# Nanobody changes against ribosomal protein bS6

The target was bS6, a protein of the small ribosomal subunit from Bartonella quintana. The site covered a largely hydrophobic face of its strands, together with neighbouring loops and helices.

Target sequence: MALYEHIFLARQDIAPQQVDELLSLYKSVIEAHGGKVGRVENWGLRPLAYRIRKNRKAYYVLINIDAPATAIAEVERQMHINEDILRYMTVRVEKHEKEKSAMFSRLDRNGHIGLDEERSRSSRRQREDVIEGVEL

Starting nanobody: EVQLVESGGGLVQPGRSLTLSCAASGFTVGDYAMGWYRQAPGKQRELVAAILDGLTYYADSVKGRFTISRDNAKNSIYLQMNSLRPEDTALYYCARDPSVGYPGGDTVWGQGTQVTVSS

Predicted complex (target, then binder):
Amino acid sequence: MALYEHIFLARQDIAPQQVDELLSLYKSVIEAHGGKVGRVENWGLRPLAYRIRKNRKAYYVLINIDAPATAIAEVERQMHINEDILRYMTVRVEKHEKEKSAMFSRLDRNGHIGLDEERSRSSRRQREDVIEGVEL
Amino acid sequence: EVQLVESGGGLVQPGRSLTLSCAASGFTVGDYAMGWYRQAPGKQRELVAAILDGLTYYADSVKGRFTISRDNAKNSIYLQMNSLRPEDTALYYCARDPSVGYPGGDTVWGQGTQVTVSS
């Protein structure tokens, strides 16, 4: 048993419900191998810093995992062959943070604010002006 | 052909700094999770730092001392290592698609660059 933080990026053209189904699938895989899923952060559809397989956006999901290494190996294997998964990364950690993980960047804080992107800002030039670290 | 080439290793005194570079070819570094691993003699390879898009990770042993960064114009990633200690002595590897449990996946490794920290 070890503690992990995992993030996966899902392709932009699936529905939000399909992202929830992916999460449920991988949670089930972890549990079937004797692990458990802790905190889940679904960041929604966010711009990628760079295109991945013609996607300019991706769904970002971060998951805290307490599991045997075999659970992680199987999740990574299934994500590797899943067409809806663009990228993933798992890292072993000594503890799960109660709030945002140390893996989060300032983009994560802006991303929570960015969940309301269509409220007033659609121009890309506006992102440079308005990203001042406003909390939710 | 997908390749990773590390450079910048060397012999340094404790407390000094060193910057490792990893030049990638055959793919764009910004499109992938990238990482730095190290392997000391007689030890297992360990993940030191990783970057995916704008997200970064650091092992507890190097937090506050090491910084991973990416320069897409040069298609490269870097590891800035400050306040080096003898226990940082290792062969440092650049990797694309770091993995903790999936053997033989898409992880691509460089050949490594040696860092030796000693008086």

Numbering ran sequentially along each chain, without an antibody scheme. Initially, binder A33, A50 and L52 surrounded target M89, binder D53 hydrogen-bonded to target A49 and Y60, and CDR3 reached the helix carrying target E76.

All structures and binding outcomes were computed, with no experiments behind them. Each candidate was made from, and compared with, the parent, meaning the best design so far.

## Candidate 1

Following A to I at position 50, G to T at 54 and D to E at 106, predicted affinity decreased. Binder T54 gained contact with target A49 and L107, while binder E106 lacked the aspartate's hydrogen bond to target H80. Target M89 still met position 50 but lost binder A33 and L52, possibly through crowding, although no change was isolated.

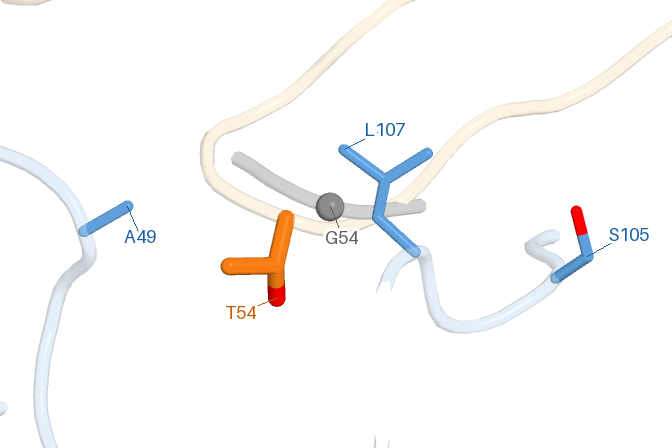
G to T at position 54 near target A49, S105 and L107, with old side chains gray, new ones orange and target residues blue. These views use one predicted model apiece and draw its polar contacts as dashes; the text follows the consensus of the predictions, so the two can differ.

## Candidate 2

Incorporating Y to D at position 102 left predicted affinity about the same. This CDR3 residue gave up packing against target R77 and only grazed target E76, suggesting that the ring was dispensable.

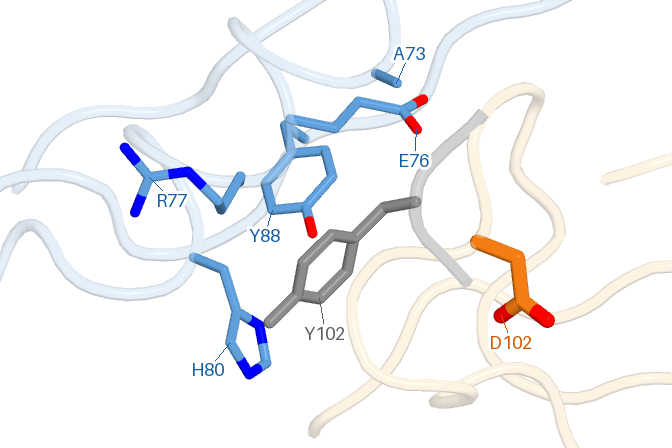
Y to D at position 102, with target E76, R77 and H80.

## Candidate 3

The short version for G to I at position 101: worse predicted binding. The CDR3 glycine had brushed target A73 and E76, and with isoleucine the binder could not be placed reliably. There may have been little room beside that helix.

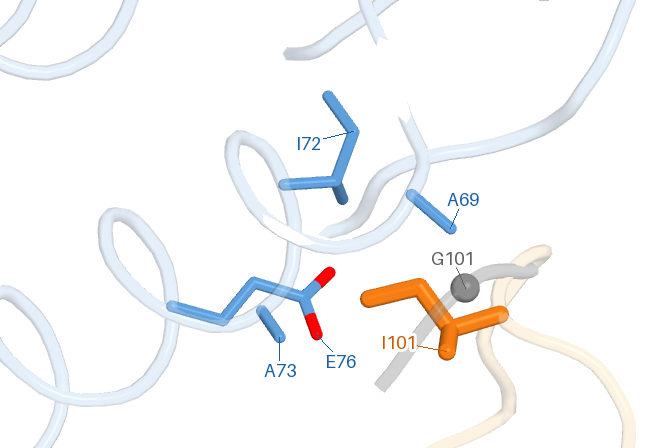
G to I at position 101 near target A73 and E76, with the parent overlaid on the new pose.

## Candidate 4

With G to A at position 54, L to Y at 55 and V to G at 100 applied, modelled binding was enhanced. In CDR2, L55 had touched target W43, M103 and F104. In a shifted pose, Y55 lay against target I7, L62 and M89 and hydrogen-bonded to E5.

Tyrosine plausibly suited this hydrophobic patch with a polar edge. Binder A54 and G100 made only glancing contacts, but the credit could not be divided. All three changes were carried forward.

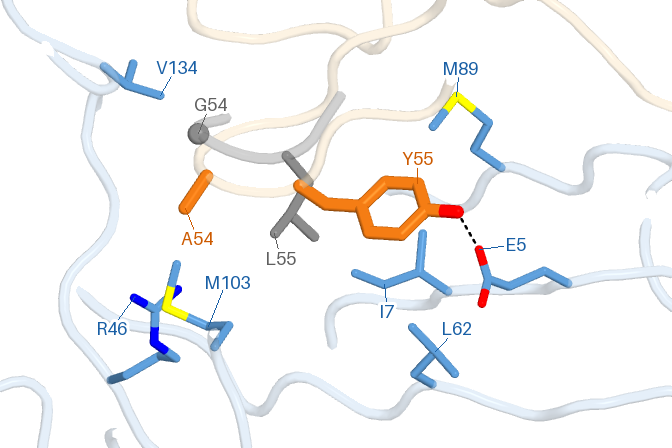
L to Y at position 55 and G to A at 54, with target E5, I7, L62 and M89.

## Candidate 5

Following L to I at position 52, predicted affinity was maintained. This CDR2 residue kept target R87, Y88 and M89 but lost L9. A new salt bridge between binder D31 and target R87 may have compensated.

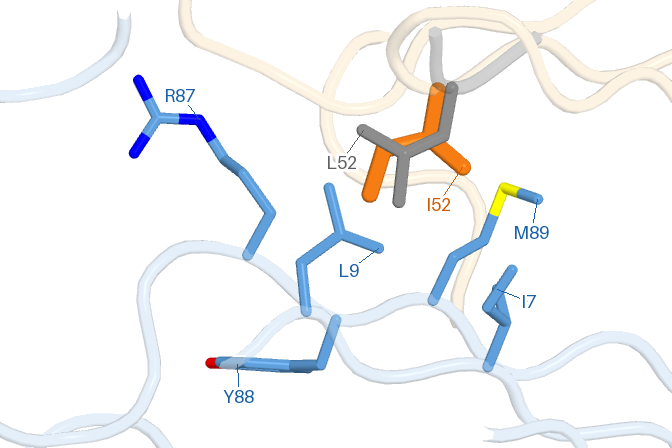
L to I at position 52, with target L9, R87, Y88 and M89.

## Candidate 6

Incorporating D to F at position 31 sharply reduced predicted affinity. This CDR1 residue kept its backbone hydrogen bond to target R87 but left target Y50, and the shifted binder lost packing on target L9, Y60 and E76. A bulky hydrophobic group seemed poorly suited beside the arginine.

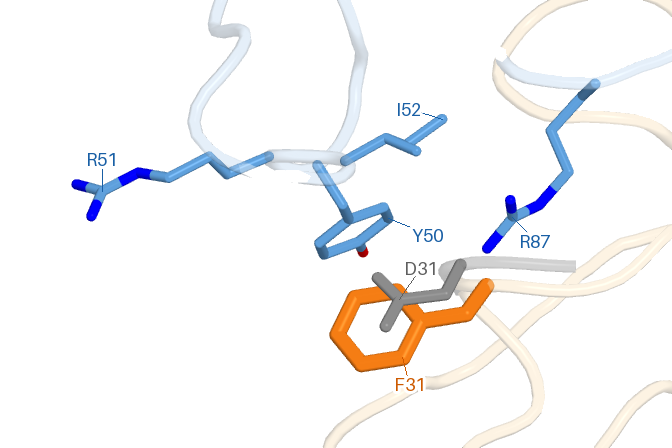
D to F at position 31, with target Y50 and R87.

## Candidate 7

The short version for Y to L at position 55, G to V at 100 and D to G at 106: similar predicted binding. Binder L55 lost the hydrogen bond to target E5 but rested against I7, W43 and Y60. Binder V100 met target T90, perhaps offsetting that loss, while position 106 still had no lasting contact.

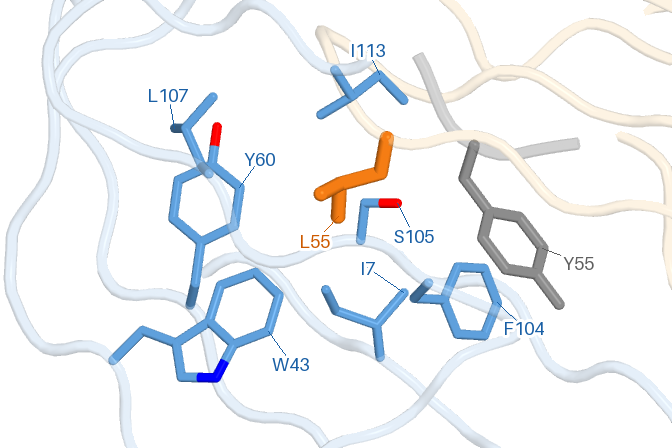
Y to L at position 55, with target I7, W43 and Y60.

## Candidate 8

With D to G at position 31, L to F at 52 and D to Y at 106 applied, modelled binding was maintained. Binder G31 preserved the backbone bond to target R87, F52 added target I7, and Y106 reached target H80. Lost packing on target L62 and E76 may have cancelled these gains.

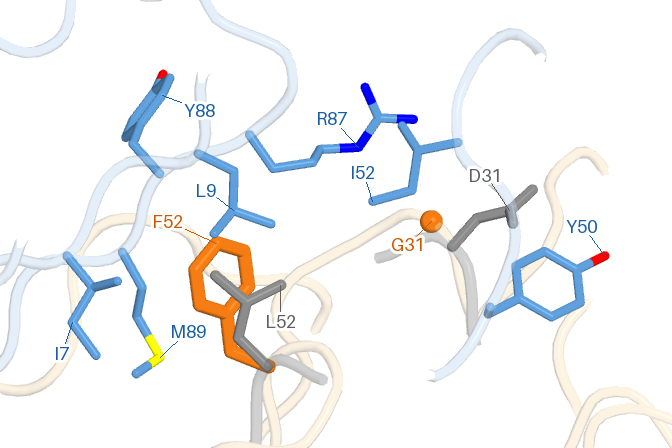
L to F at position 52 and D to G at 31, with target I7, R87 and M89.

## Candidate 9

Following D to F at position 53, predicted affinity held steady. The CDR2 aspartate had hydrogen-bonded to target Y60 and the A49 backbone. The ring instead nestled among target L9, L48, Y50, I52 and Y60, apparently an even trade of polar bonds for hydrophobic contact.

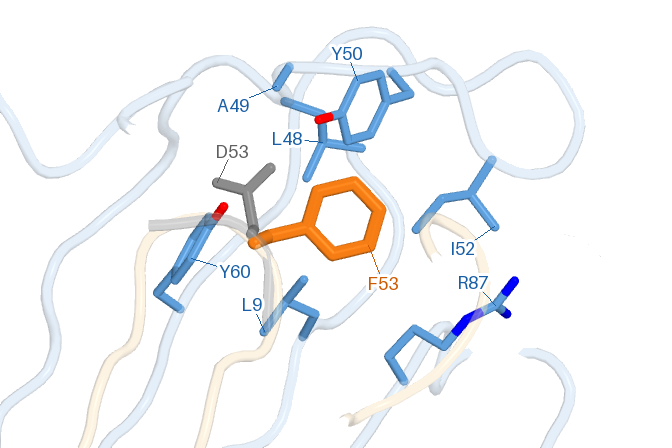
D to F at position 53, with target L48, Y50 and Y60.

## Candidate 10

Incorporating Y to D at position 32, G to L at 100 and G to Y at 101 greatly reduced predicted affinity. The original residues had made faint contacts at most, and no dependable pose emerged. As in candidate 3, losing binder G101 may have restricted the shape of CDR3.

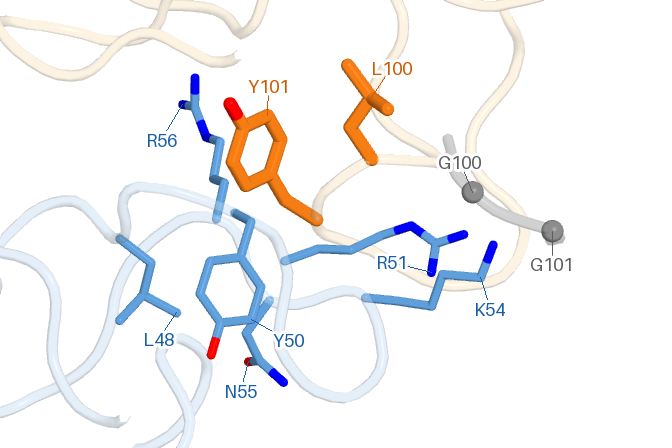
G to Y at position 101 and G to L at 100 near target Y50 and R51, with the parent overlaid on the new pose.

## Candidate 11

The short version for D to F at position 31, Y to L at 55 and Y to D at 102: far worse predicted binding. The replaced residues had engaged target R87, E5 and E76 respectively, but the new placement was too uncertain to interpret. Binder F31, damaging alone, was a plausible contributor.

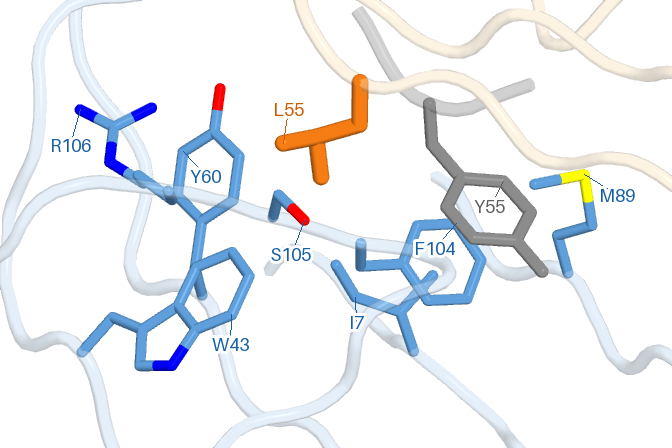
Y to L at position 55, with target I7, W43 and M89.

## Candidate 12

With A to S at position 50 applied, modelled binding was probably reduced. Both CDR2 side chains touched target M89, but packing on target L9 and E76 was lost elsewhere. A hydroxyl may have suited the nonpolar methionine less well.

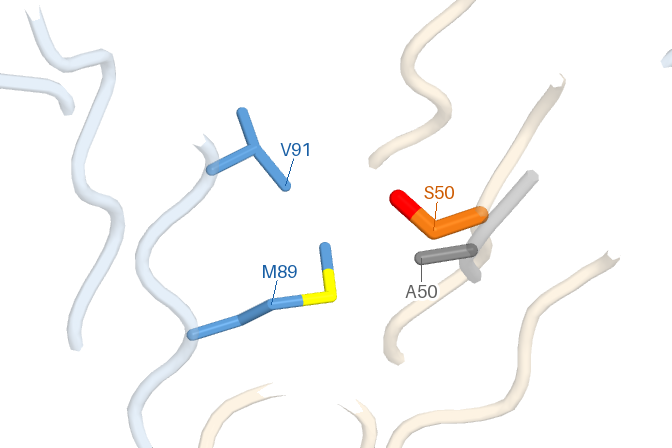
A to S at position 50, with target M89 and V91.

## Candidate 13

Following V to L at position 29, L to F at 52 and G to V at 100, predicted affinity decreased. Binder L29 stayed off the interface, F52 added target I7, and V100 met target Y4, T90 and V91. These gains were perhaps outweighed as binder A33 left target M89, L47 left target V91, and D53 lost its bond to target Y60.

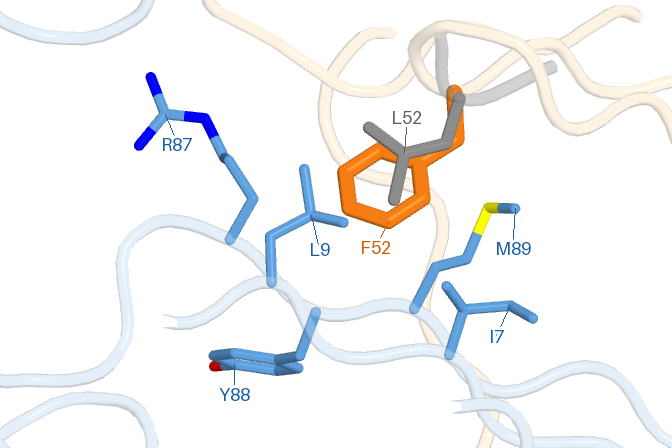
L to F at position 52, with target I7, L9 and M89.

## Candidate 14

Incorporating T to M at position 28, D to L at 31 and A to W at 54 cut predicted affinity steeply. The first two kept their contacts, and binder W54 spread across target R46, A49, L107 and N110. Binder A33 and L52 lost target M89 and L9 respectively, suggesting that added bulk displaced central packing.

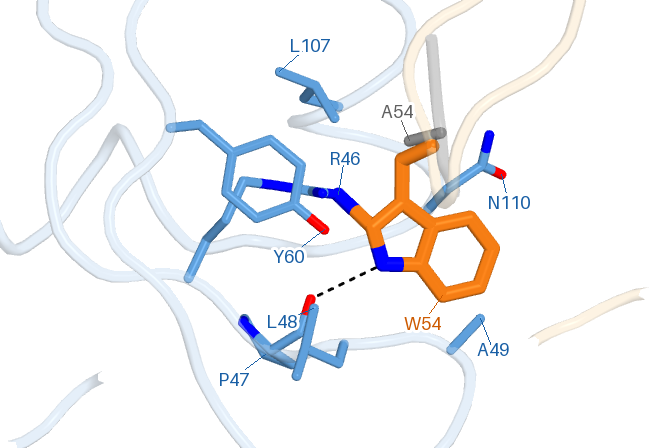
A to W at position 54, with target R46, A49, L107 and N110.

## Candidate 15

The short version for G to I at position 30: better predicted binding. The CDR1 glycine had only skimmed target Y50, whereas isoleucine packed against it, presumably covering some of the aromatic surface. As the pose adjusted, binder D31 formed a salt bridge with target R87 and binder Y55 reached target W43. This candidate became the parent.

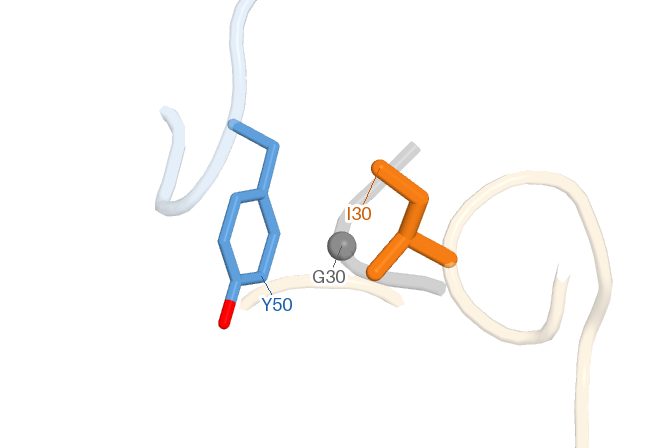
G to I at position 30, with target Y50.

## Candidate 16

With I to Y at position 51, D to I at 53 and Y to F at 55 applied, modelled binding was much reduced. No trustworthy pose remained. Binder I51 had hardly met target M89, but the other two changes removed groups that hydrogen-bonded to target A49, Y50, Y60 and E5, possibly leaving CDR2 unanchored.

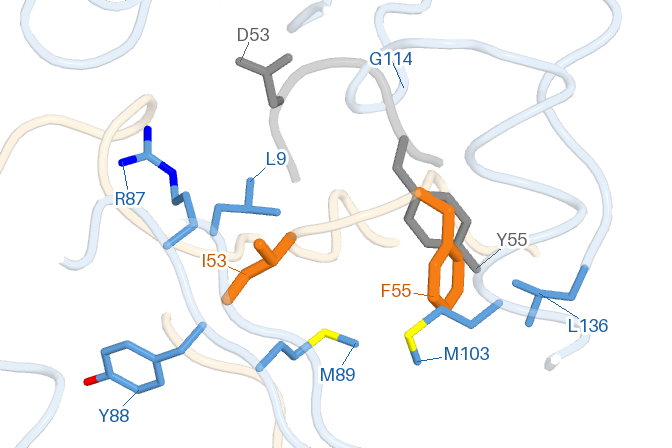
D to I at position 53 and Y to F at 55 near target R87 and M89, with the parent overlaid on the new pose.

## Candidate 17

Following A to Y at position 33, Y to L at 57 and P to H at 98, predicted affinity fell sharply. Binder Y33 still touched target M89, L57 kept target V91 but lost V93, and H98 made little contact. Binder D31 lost both bonds to target R87, perhaps because larger residues forced a different pose.

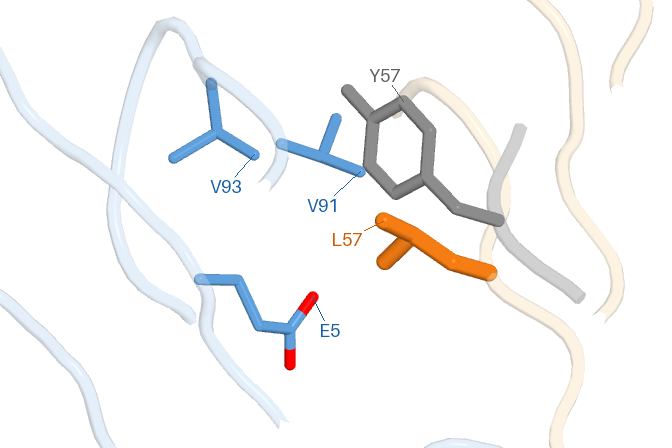
Y to L at position 57, with target E5, V91 and V93.

## Candidate 18

Incorporating D to F at position 53, now alongside binder I30, reduced predicted affinity. The ring made the same contacts as in candidate 9. This time, however, the aspartate had also bonded to the target Y50 backbone, and binder D31 lost its salt bridge to target R87, so the trade seemingly cost more.

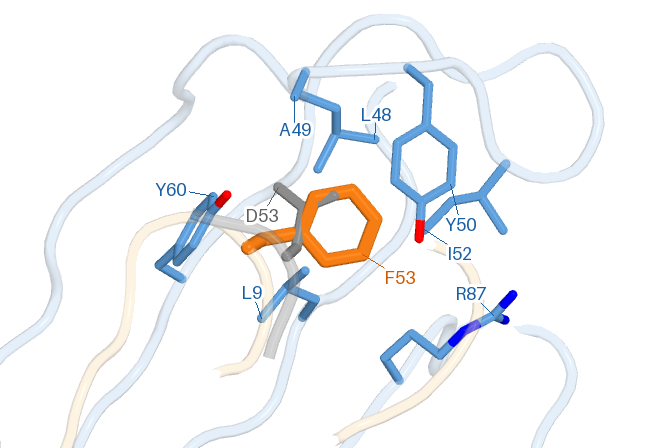
D to F at position 53, with target A49, Y50, Y60 and R87.

## Candidate 19

The short version for Y to R at position 57: better predicted binding. The CDR2 tyrosine had rested on target V91 and V93. Arginine instead formed salt bridges with target E5 and E97, which apparently outweighed a new approach of like charges between binder E46 and target E94. The change was kept.

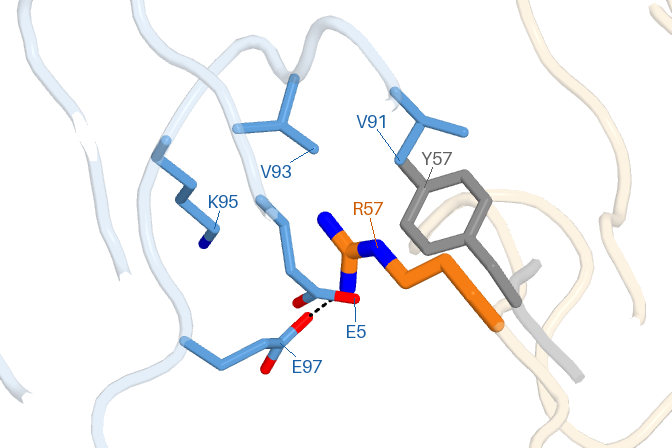
Y to R at position 57, with target E5, V91, V93 and E97.

## What the predictions favored

Candidate 19 was the best design, with far better predicted binding than the start. It carried G to I at position 30, G to A at 54, L to Y at 55, Y to R at 57 and V to G at 100.

Final sequence: EVQLVESGGGLVQPGRSLTLSCAASGFTVIDYAMGWYRQAPGKQRELVAAILDAYTRYADSVKGRFTISRDNAKNSIYLQMNSLRPEDTALYYCARDPSGGYPGGDTVWGQGTQVTVSS

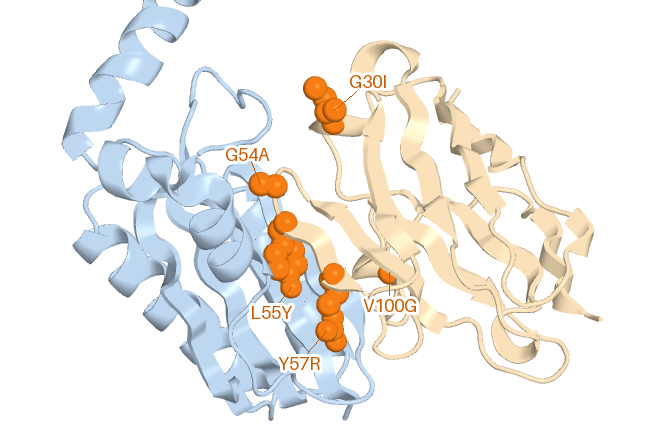
The final complex, with the target pale blue, the binder pale orange and side chains differing from the start as orange spheres.

The predictions favored compact nonpolar residues around target M89: alanine at binder positions 33 and 50, and leucine or isoleucine at 52. They also favored a hydrophobic side chain at 30 against target Y50. Tyrosine at 55 combined strand packing with a hydrogen bond, though its benefit was never isolated.

Around that core, the preferred binder matched the target's polar groups, with aspartate at 31 for target R87, aspartate at 53 for target Y60 and the nearby loop backbone, and arginine at 57 for target E5 and E97. The predictions argued against bulky hydrophobic residues at 31, replacing glycine at 101, and probably a polar residue at 50. Added contacts tended not to help when they came at the expense of packing around target M89.